Side-chain edits in a minibinder against a Pseudoalteromonas DUF6968 protein

The target is a DUF6968 domain-containing protein from Pseudoalteromonas: MILSEYVAINLSGEQNNMIIEVYSPEPDPLPGGDFRCKVRIQALNIDEFAYGVDALQAYCLSVKLLKIRLDEKQQEGWQFYFPGHLDHAIDFNDGYF

The starting binder has 63 residues: MRKRVYYAFLIDGKLVLAPGPNLISEATFKRLKEEATDDYYKVFDDDGEVYYVPIDDDEYLNL

This is the structural model for those sequences.
Amino acid sequence: MILSEYVAINLSGEQNNMIIEVYSPEPDPLPGGDFRCKVRIQALNIDEFAYGVDALQAYCLSVKLLKIRLDEKQQEGWQFYFPGHLDHAIDFNDGYF
Amino acid sequence: MRKRVYYAFLIDGKLVLAPGPNLISEATFKRLKEEATDDYYKVFDDDGEVYYVPIDDDEYLNL
């Protein structure tokens, strides 16, 4: 499980603690023999899965899901920061993706 | 230039990603396809640059 803490600020200036969670890949509980990997960001109302033929594929797609959703939220006007460092917005596409 | 294609399904307001129908079990892909009621996309990933192409109904039926 990956857990990282940030601060997210929306267009209205509302400041939220943002915890990005990437869960360990798991067997899909439904039949098929495939795997799934959850991405959860409660502050952004994200609780979503990527699927794969094995654990690695599901995990790799979960990273793409994370990028997609962070890009989308940034385009909606969200800005992201390290806790205690609200003078410099994070660009997740620089160094993470 | 290498592009990766995978699929995005919108299921009850949630985004679900899956590889192509030949890269995951048929049962799982069909289930996700049937659960996506309104919107579905092909996702192109060109070395981290991601964009969406809507799947038309004819293409979707043939997945």

The site on the target comprises a strand from Asp47 to Gly52, a helical surface from Gln57 to Arg69, and a loop from Asp28 to Asp34. The binder's second strand pairs with the target strand through backbone hydrogen bonds. All structures here are predicted, and every outcome comes from scoring their interfaces, not from measurement.

Each mutant is made from the best design so far, the incumbent, and compared with it. Residues belong to the binder unless marked as the target's.

What does methionine in place of Leu17, in the second strand, do?

Result: The modelled interface deteriorates. Both residues form backbone hydrogen bonds with target Phe49 and Tyr51 and rest against target Ala50, Lys64 and Leu65. Methionine also reaches target Leu61 and Ile68, while Asp45 loses its packing against target Lys64. Compact, branched leucine may fit better than a flexible chain with greater reach.

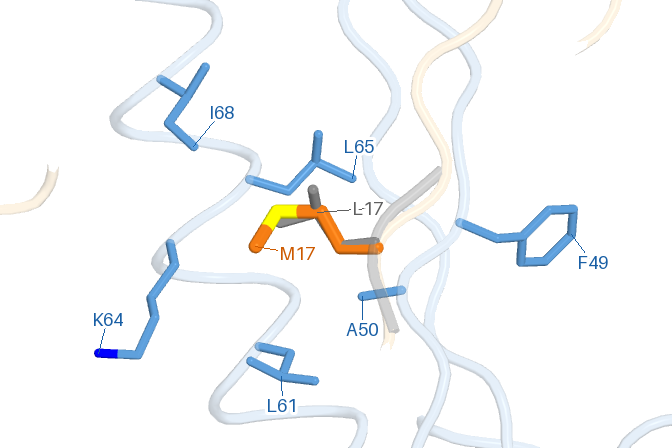
Methionine in place of Leu17 near target Phe49, Lys64 and Leu65, with the old side chain gray, the new one orange and target residues blue. Dashes in these pictures mark polar contacts in a single prediction; the text follows the consensus of the predictions, so the two can differ.

How does the binder fare with lysine in place of loop residue Leu23 and glutamate in place of Tyr52, in the fourth strand?

Result: The score is essentially unchanged, and the incumbent stays. Lysine, like leucine, only grazes target Val53 and Gln57, and glutamate gives up a faint contact with target Ile68. Asp45 loses its salt bridge to target Lys64, perhaps offset by Phe44 settling against target Ile68.

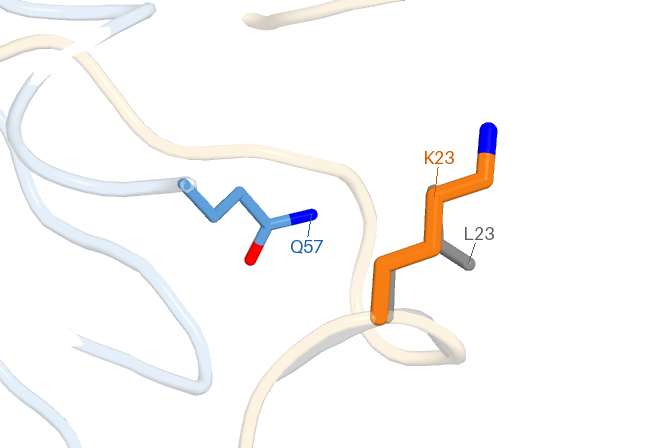
Lysine in place of Leu23, beside target Gln57.

What follows from proline in place of Leu32, in the first helix?

Result: The predicted effect is strongly negative. Leucine lies against target Tyr51, whereas the mutant cannot be placed reliably on the target. Proline lacks a backbone amide hydrogen and may distort the helix as well as remove that hydrophobic contact.

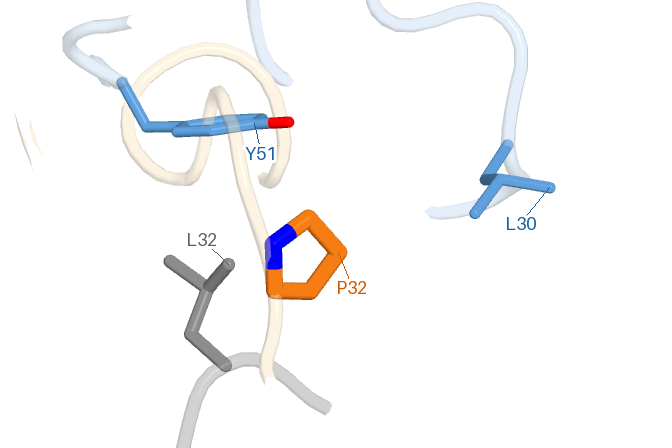
Proline in place of Leu32, overlaid on the incumbent's pose near target Leu30 and Tyr51.

What happens with glutamate in place of Tyr6, in the first strand, and arginine in place of Asp45, in the third?

Result: This mutant is inferior by the score. Tyrosine covers target Leu61, Lys64 and Ile68, but glutamate makes no lasting contact. Arginine trades the salt bridge with target Lys64 for a position near the like charge of target Lys67. Lost packing and repulsion could both contribute.

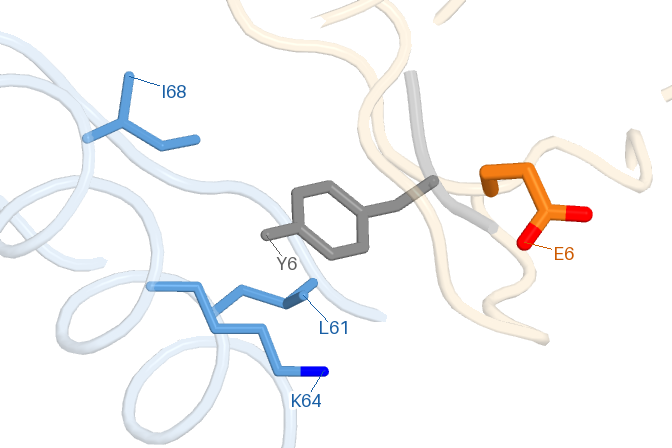
Glutamate in place of Tyr6, with target Leu61, Lys64 and Ile68.

What is the effect of alanine in place of Arg31, in the first helix?

Result: The edit is predicted to diminish binding. Arginine forms a salt bridge with target Asp28 and leans on target Leu30. Alanine has neither the charge nor the length, which may explain why the mutant's placement is uncertain.

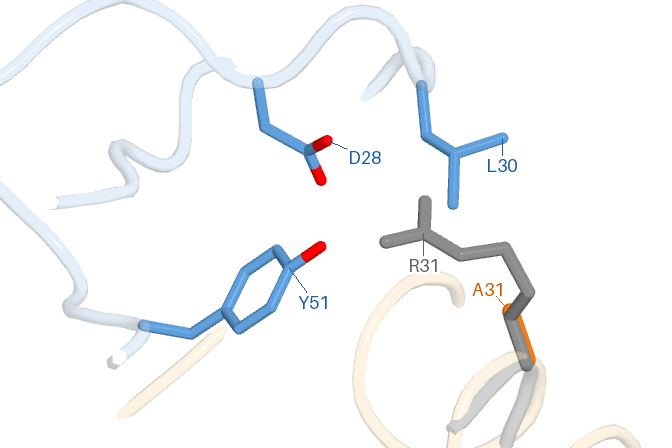
Alanine in place of Arg31, with target Asp28, Leu30 and Tyr51.

How does phenylalanine in place of Leu32 compare?

Result: The modelled interface deteriorates sharply, and no dependable arrangement of the complex emerges. Phenylalanine is hydrophobic and tolerates helices, so leucine's contact with target Tyr51 probably depends on size and shape too.

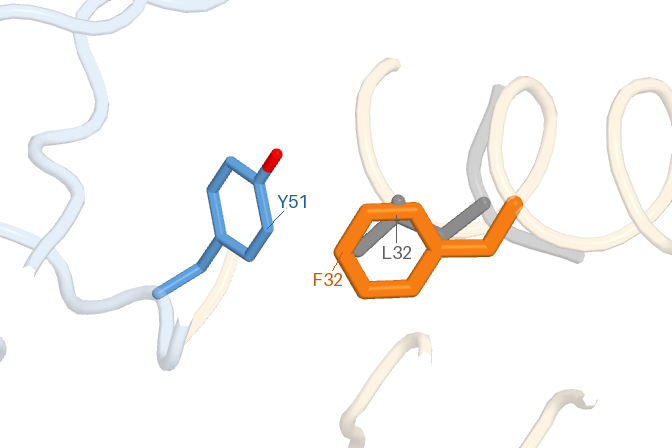
Phenylalanine in place of Leu32, beside target Tyr51.

What comes of serine in place of Val43 and proline in place of Asp45, both in the third strand?

Result: The pair is computed to be highly unfavorable, leaving the binding geometry unresolved. Val43 has no regular target contact, while Asp45 pairs with target Lys64. Proline removes that charge, and either edit might destabilize the strand.

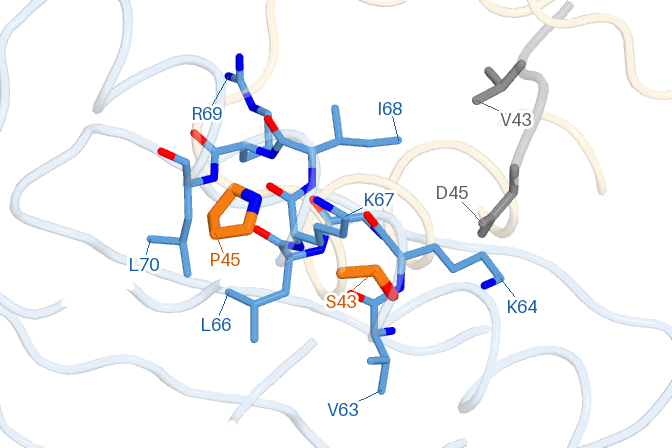
Serine in place of Val43 and proline in place of Asp45, overlaid on the incumbent's pose near target Lys64, Lys67 and Ile68.

What about tryptophan in place of Leu17 together with tyrosine in place of loop residue Gly48?

Result: The mutant is far inferior by the score, and its position on the target is doubtful. Tryptophan may crowd the space that leucine fills by target Ala50, Lys64 and Leu65. Tyrosine may instead strain the loop where glycine's backbone hydrogen-bonds to target Lys67.

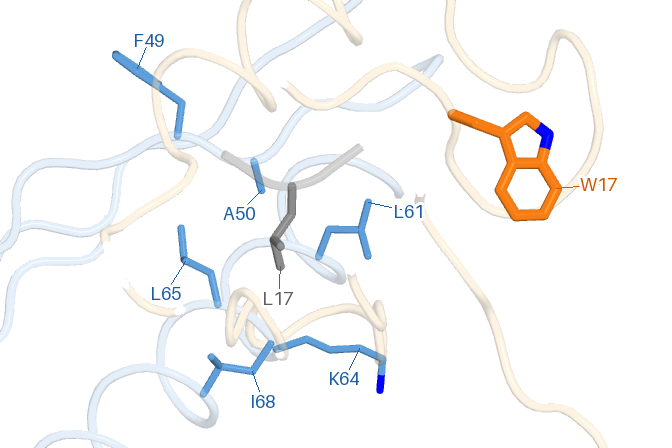
Tryptophan in place of Leu17, overlaid on the incumbent's pose near target Ala50, Lys64 and Leu65.

What does phenylalanine in place of Leu23 do?

Result: The modelled interface improves, and this mutant becomes the incumbent. Where leucine only brushes target Val53 and Gln57, phenylalanine rests against that glutamine. Its broad ring seems to close a gap, outweighing the lost contact between Val50 and target Ile68.

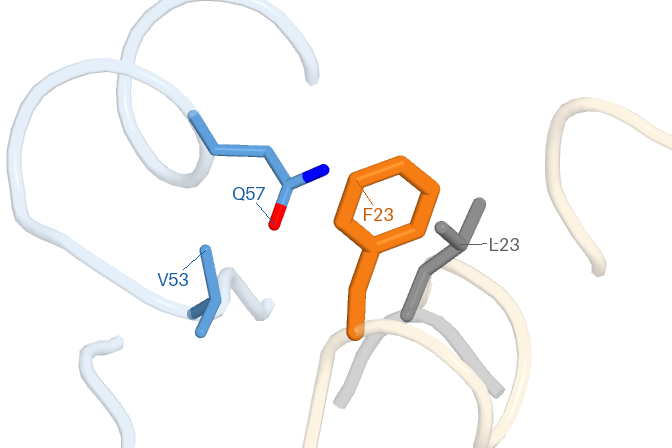
Phenylalanine in place of Leu23, with target Val53 and Gln57.

How does the binder respond to methionine in place of Phe23 and valine in place of Arg31?

Result: Predicted binding falls steeply, with no trustworthy placement. The edits remove both the ring against target Gln57 and the charge that pairs with target Asp28. Valine also suits helices poorly, but the contributions cannot be separated.

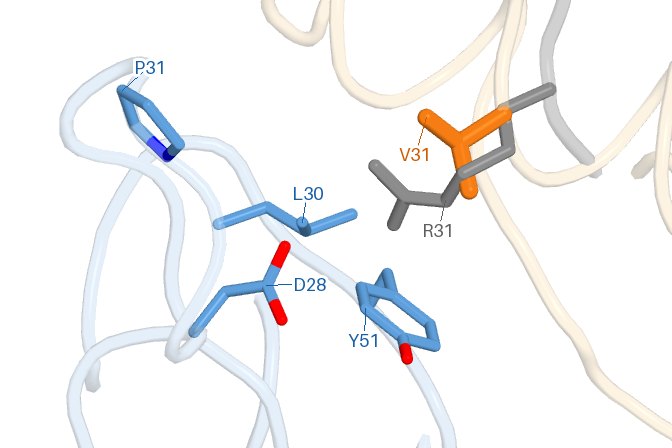
Valine in place of Arg31, with target Asp28, Leu30, Pro31 and Tyr51.

What happens with serine in place of Ala36, in the first helix?

Result: The predicted effect is large and negative. Neither residue keeps a contact with the target, yet Phe23 loses its packing against target Gln57. A polar group might disturb the binder's own fold, though the contacts do not explain so large a drop.

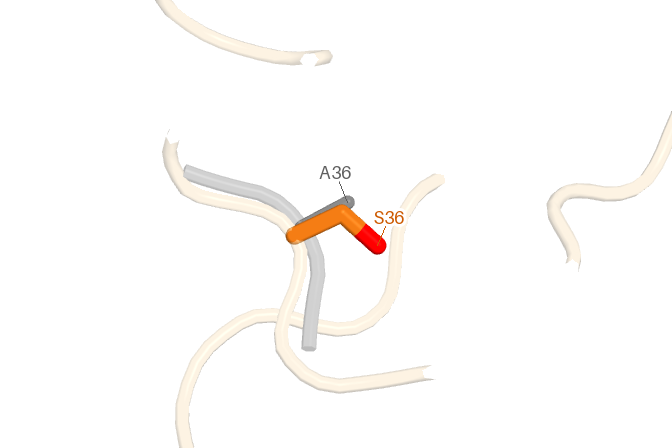
Serine in place of Ala36, with no target residue near enough to draw.

What follows from phenylalanine in place of Leu15 and valine in place of Ala18, both in the second strand?

Result: The modelled interface deteriorates greatly. Position 15 keeps its backbone hydrogen bond to target Glu48, but its side chain leaves target Leu65 for that glutamate, and neighboring Lys14 lets go of target Asp47 and Glu48. Valine, like alanine, only skims target Tyr51. Extra bulk at either position may unsettle the strand.

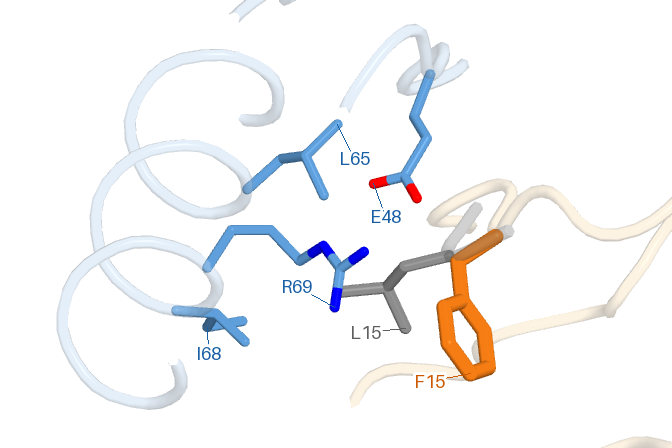
Phenylalanine in place of Leu15, with target Glu48, Leu65, Ile68 and Arg69.

How does glutamate in place of Asp46, in the third strand, fare?

Result: The predicted effect is about neutral, and the edit is not kept. Neither residue engages the target consistently, and the charge is the same.

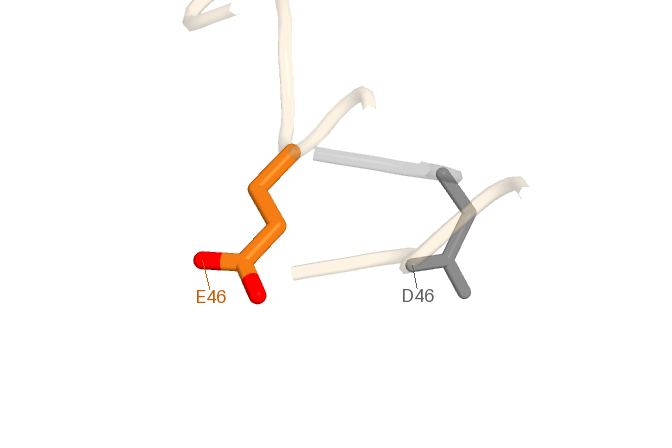
Glutamate in place of Asp46, with the old binder overlaid on the new pose and no target residue near enough to draw.

What comes of alanine in place of Pro19, in the second strand, and glutamate in place of Lys30, in the first helix?

Result: The pair is predicted to boost binding, and both edits join Phe23 in the incumbent. Proline sits against target Gly52, Gln57 and Leu61. Alanine keeps the glutamine contact and adds a backbone hydrogen bond with target Tyr51, plausibly through the amide hydrogen that proline lacks. Position 30 has no persistent target contact before or after, but its contribution cannot be excluded.

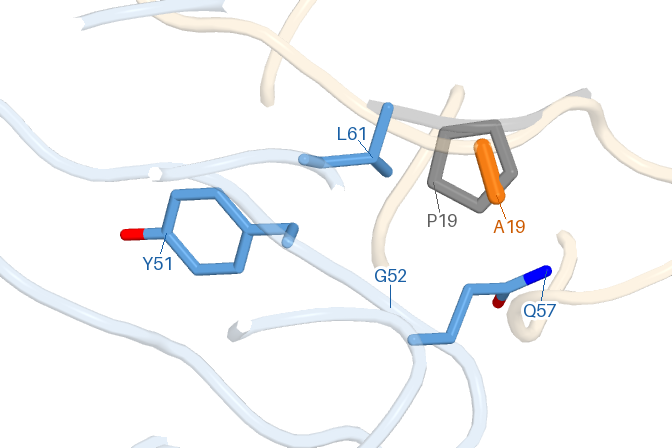
Alanine in place of Pro19, with target Tyr51, Gly52, Gln57 and Leu61.

What is the effect of glycine in place of Ala8, in the first strand?

Result: The edit is computed to be unfavorable. Neither residue holds onto the target. Asp45 loses its salt bridge with target Lys64, although Leu17 and Phe44 gain packing. Glycine's flexibility may loosen the binder's sheet.

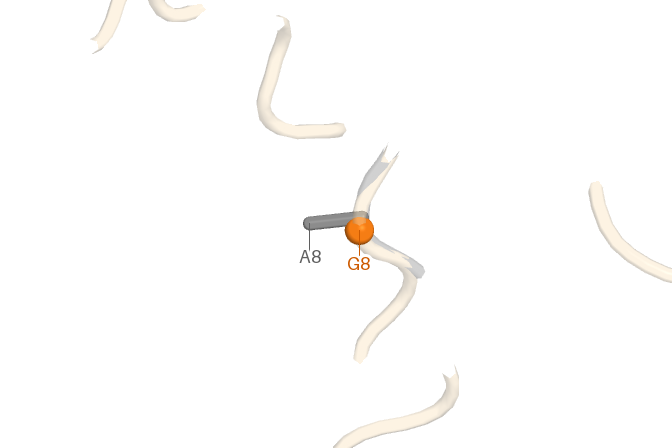
Glycine in place of Ala8, with no target residue near enough to draw.

What does lysine in place of Leu15 do?

Result: It is predicted to diminish binding greatly. In the incumbent, leucine nestles among target Leu65, Ile68 and Arg69. Lysine gains a salt bridge with target Glu72, but leaves the leucine and isoleucine and brings positive charge beside the arginine. The new ion pair apparently cannot repay those costs.

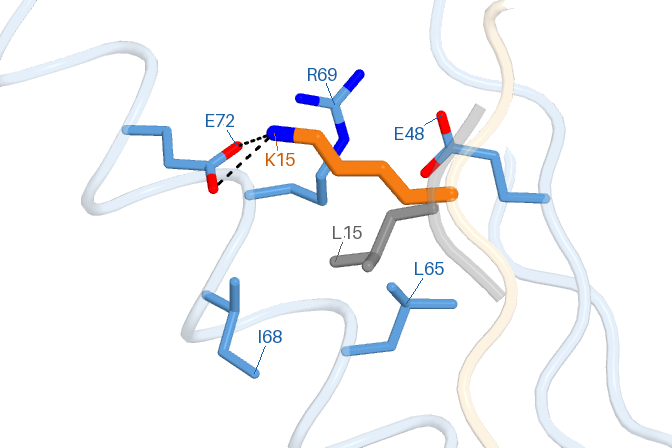
Lysine in place of Leu15, with target Leu65, Ile68, Arg69 and Glu72.

What about asparagine in place of loop residue Ser25 and valine in place of Leu32?

Result: By the score this mutant is much inferior, and its docking is uncertain. Serine fits against target Gly32 and hydrogen-bonds to target Asp34 through both backbone and side chain. Asparagine may spoil that geometry, or the shorter valine may fail to reach target Tyr51.

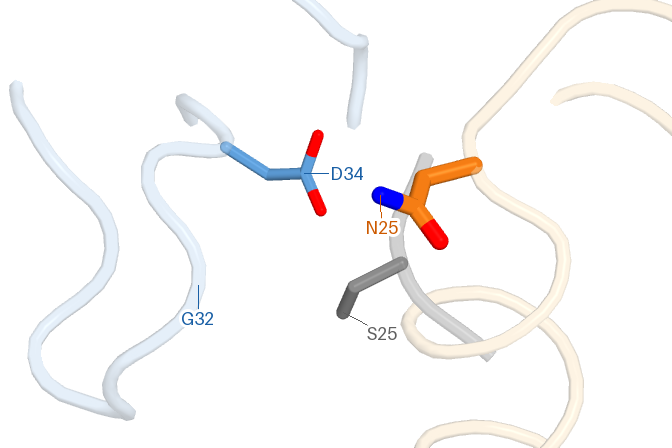
Asparagine in place of Ser25, with target Gly32 and Asp34.

How do lysine in place of Ser25 and histidine in place of Arg31 compare with the incumbent?

Result: They are computed to be very unfavorable, and the complex has no reliable model. Lysine complements target Asp34 in charge but may be too long for serine's niche, while histidine, shorter than arginine and mostly neutral, is unlikely to preserve the bridge to target Asp28.

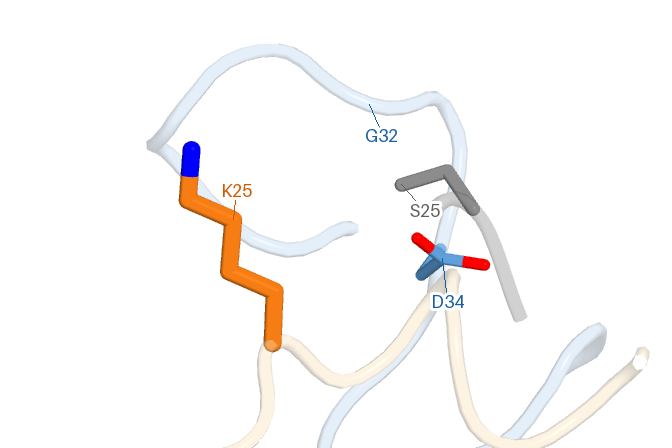
Lysine in place of Ser25, overlaid on the incumbent's pose near target Gly32 and Asp34.

What happens with methionine in place of Leu15 and asparagine in place of Gly48?

Result: The modelled interface deteriorates severely. Methionine retains leucine's contacts with target Glu48, Leu65, Ile68 and Arg69, and asparagine loses only a glancing touch on target Lys67. These contacts do not account for the drop; side-chain flexibility or loop strain might.

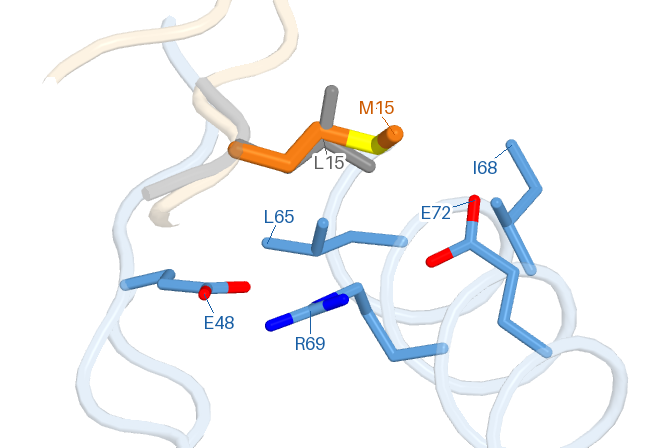
Methionine in place of Leu15, with target Glu48, Leu65, Ile68 and Arg69.

The best design carries Ala19, Phe23 and Glu30, has a confidently predicted interface, and is far superior to the start by the score: MRKRVYYAFLIDGKLVLAAGPNFISEATFERLKEEATDDYYKVFDDDGEVYYVPIDDDEYLNL

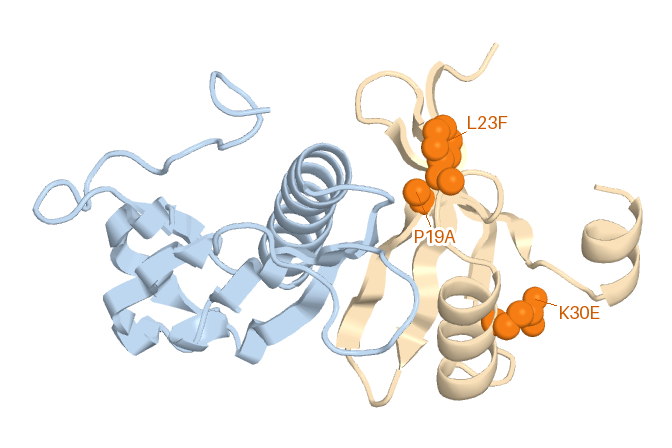
The final complex, with the target pale blue, the binder pale orange and side chains that differ from the start as orange spheres.

The predictions favor a binder strand that hydrogen-bonds along target Glu48, Phe49 and Tyr51, with leucines at 15 and 17 against target Leu65. Alanine at 19, favored together with Glu30, extends the pairing. Around this strand, the preferred design sets an aromatic ring at 23 against target Val53 and Gln57, Tyr6 over target Leu61 and Lys64, and an acidic side chain at 45 beside that lysine. The target loop is met by the small hydroxyl-bearing Ser25 and Thr28 at its Asp34 and the long, positive Arg31 at its Asp28, while Leu32 covers target Tyr51.

The predictions disfavor positive charge at 15, methionine at 17, loss of arginine at 31, and proline or phenylalanine at 32. Aromatics at 15 or 17 and larger residues at 25 or 48 also fare poorly, though only paired edits test them. Ala8 and Ala36 are best kept, probably because they support the fold that presents the interface.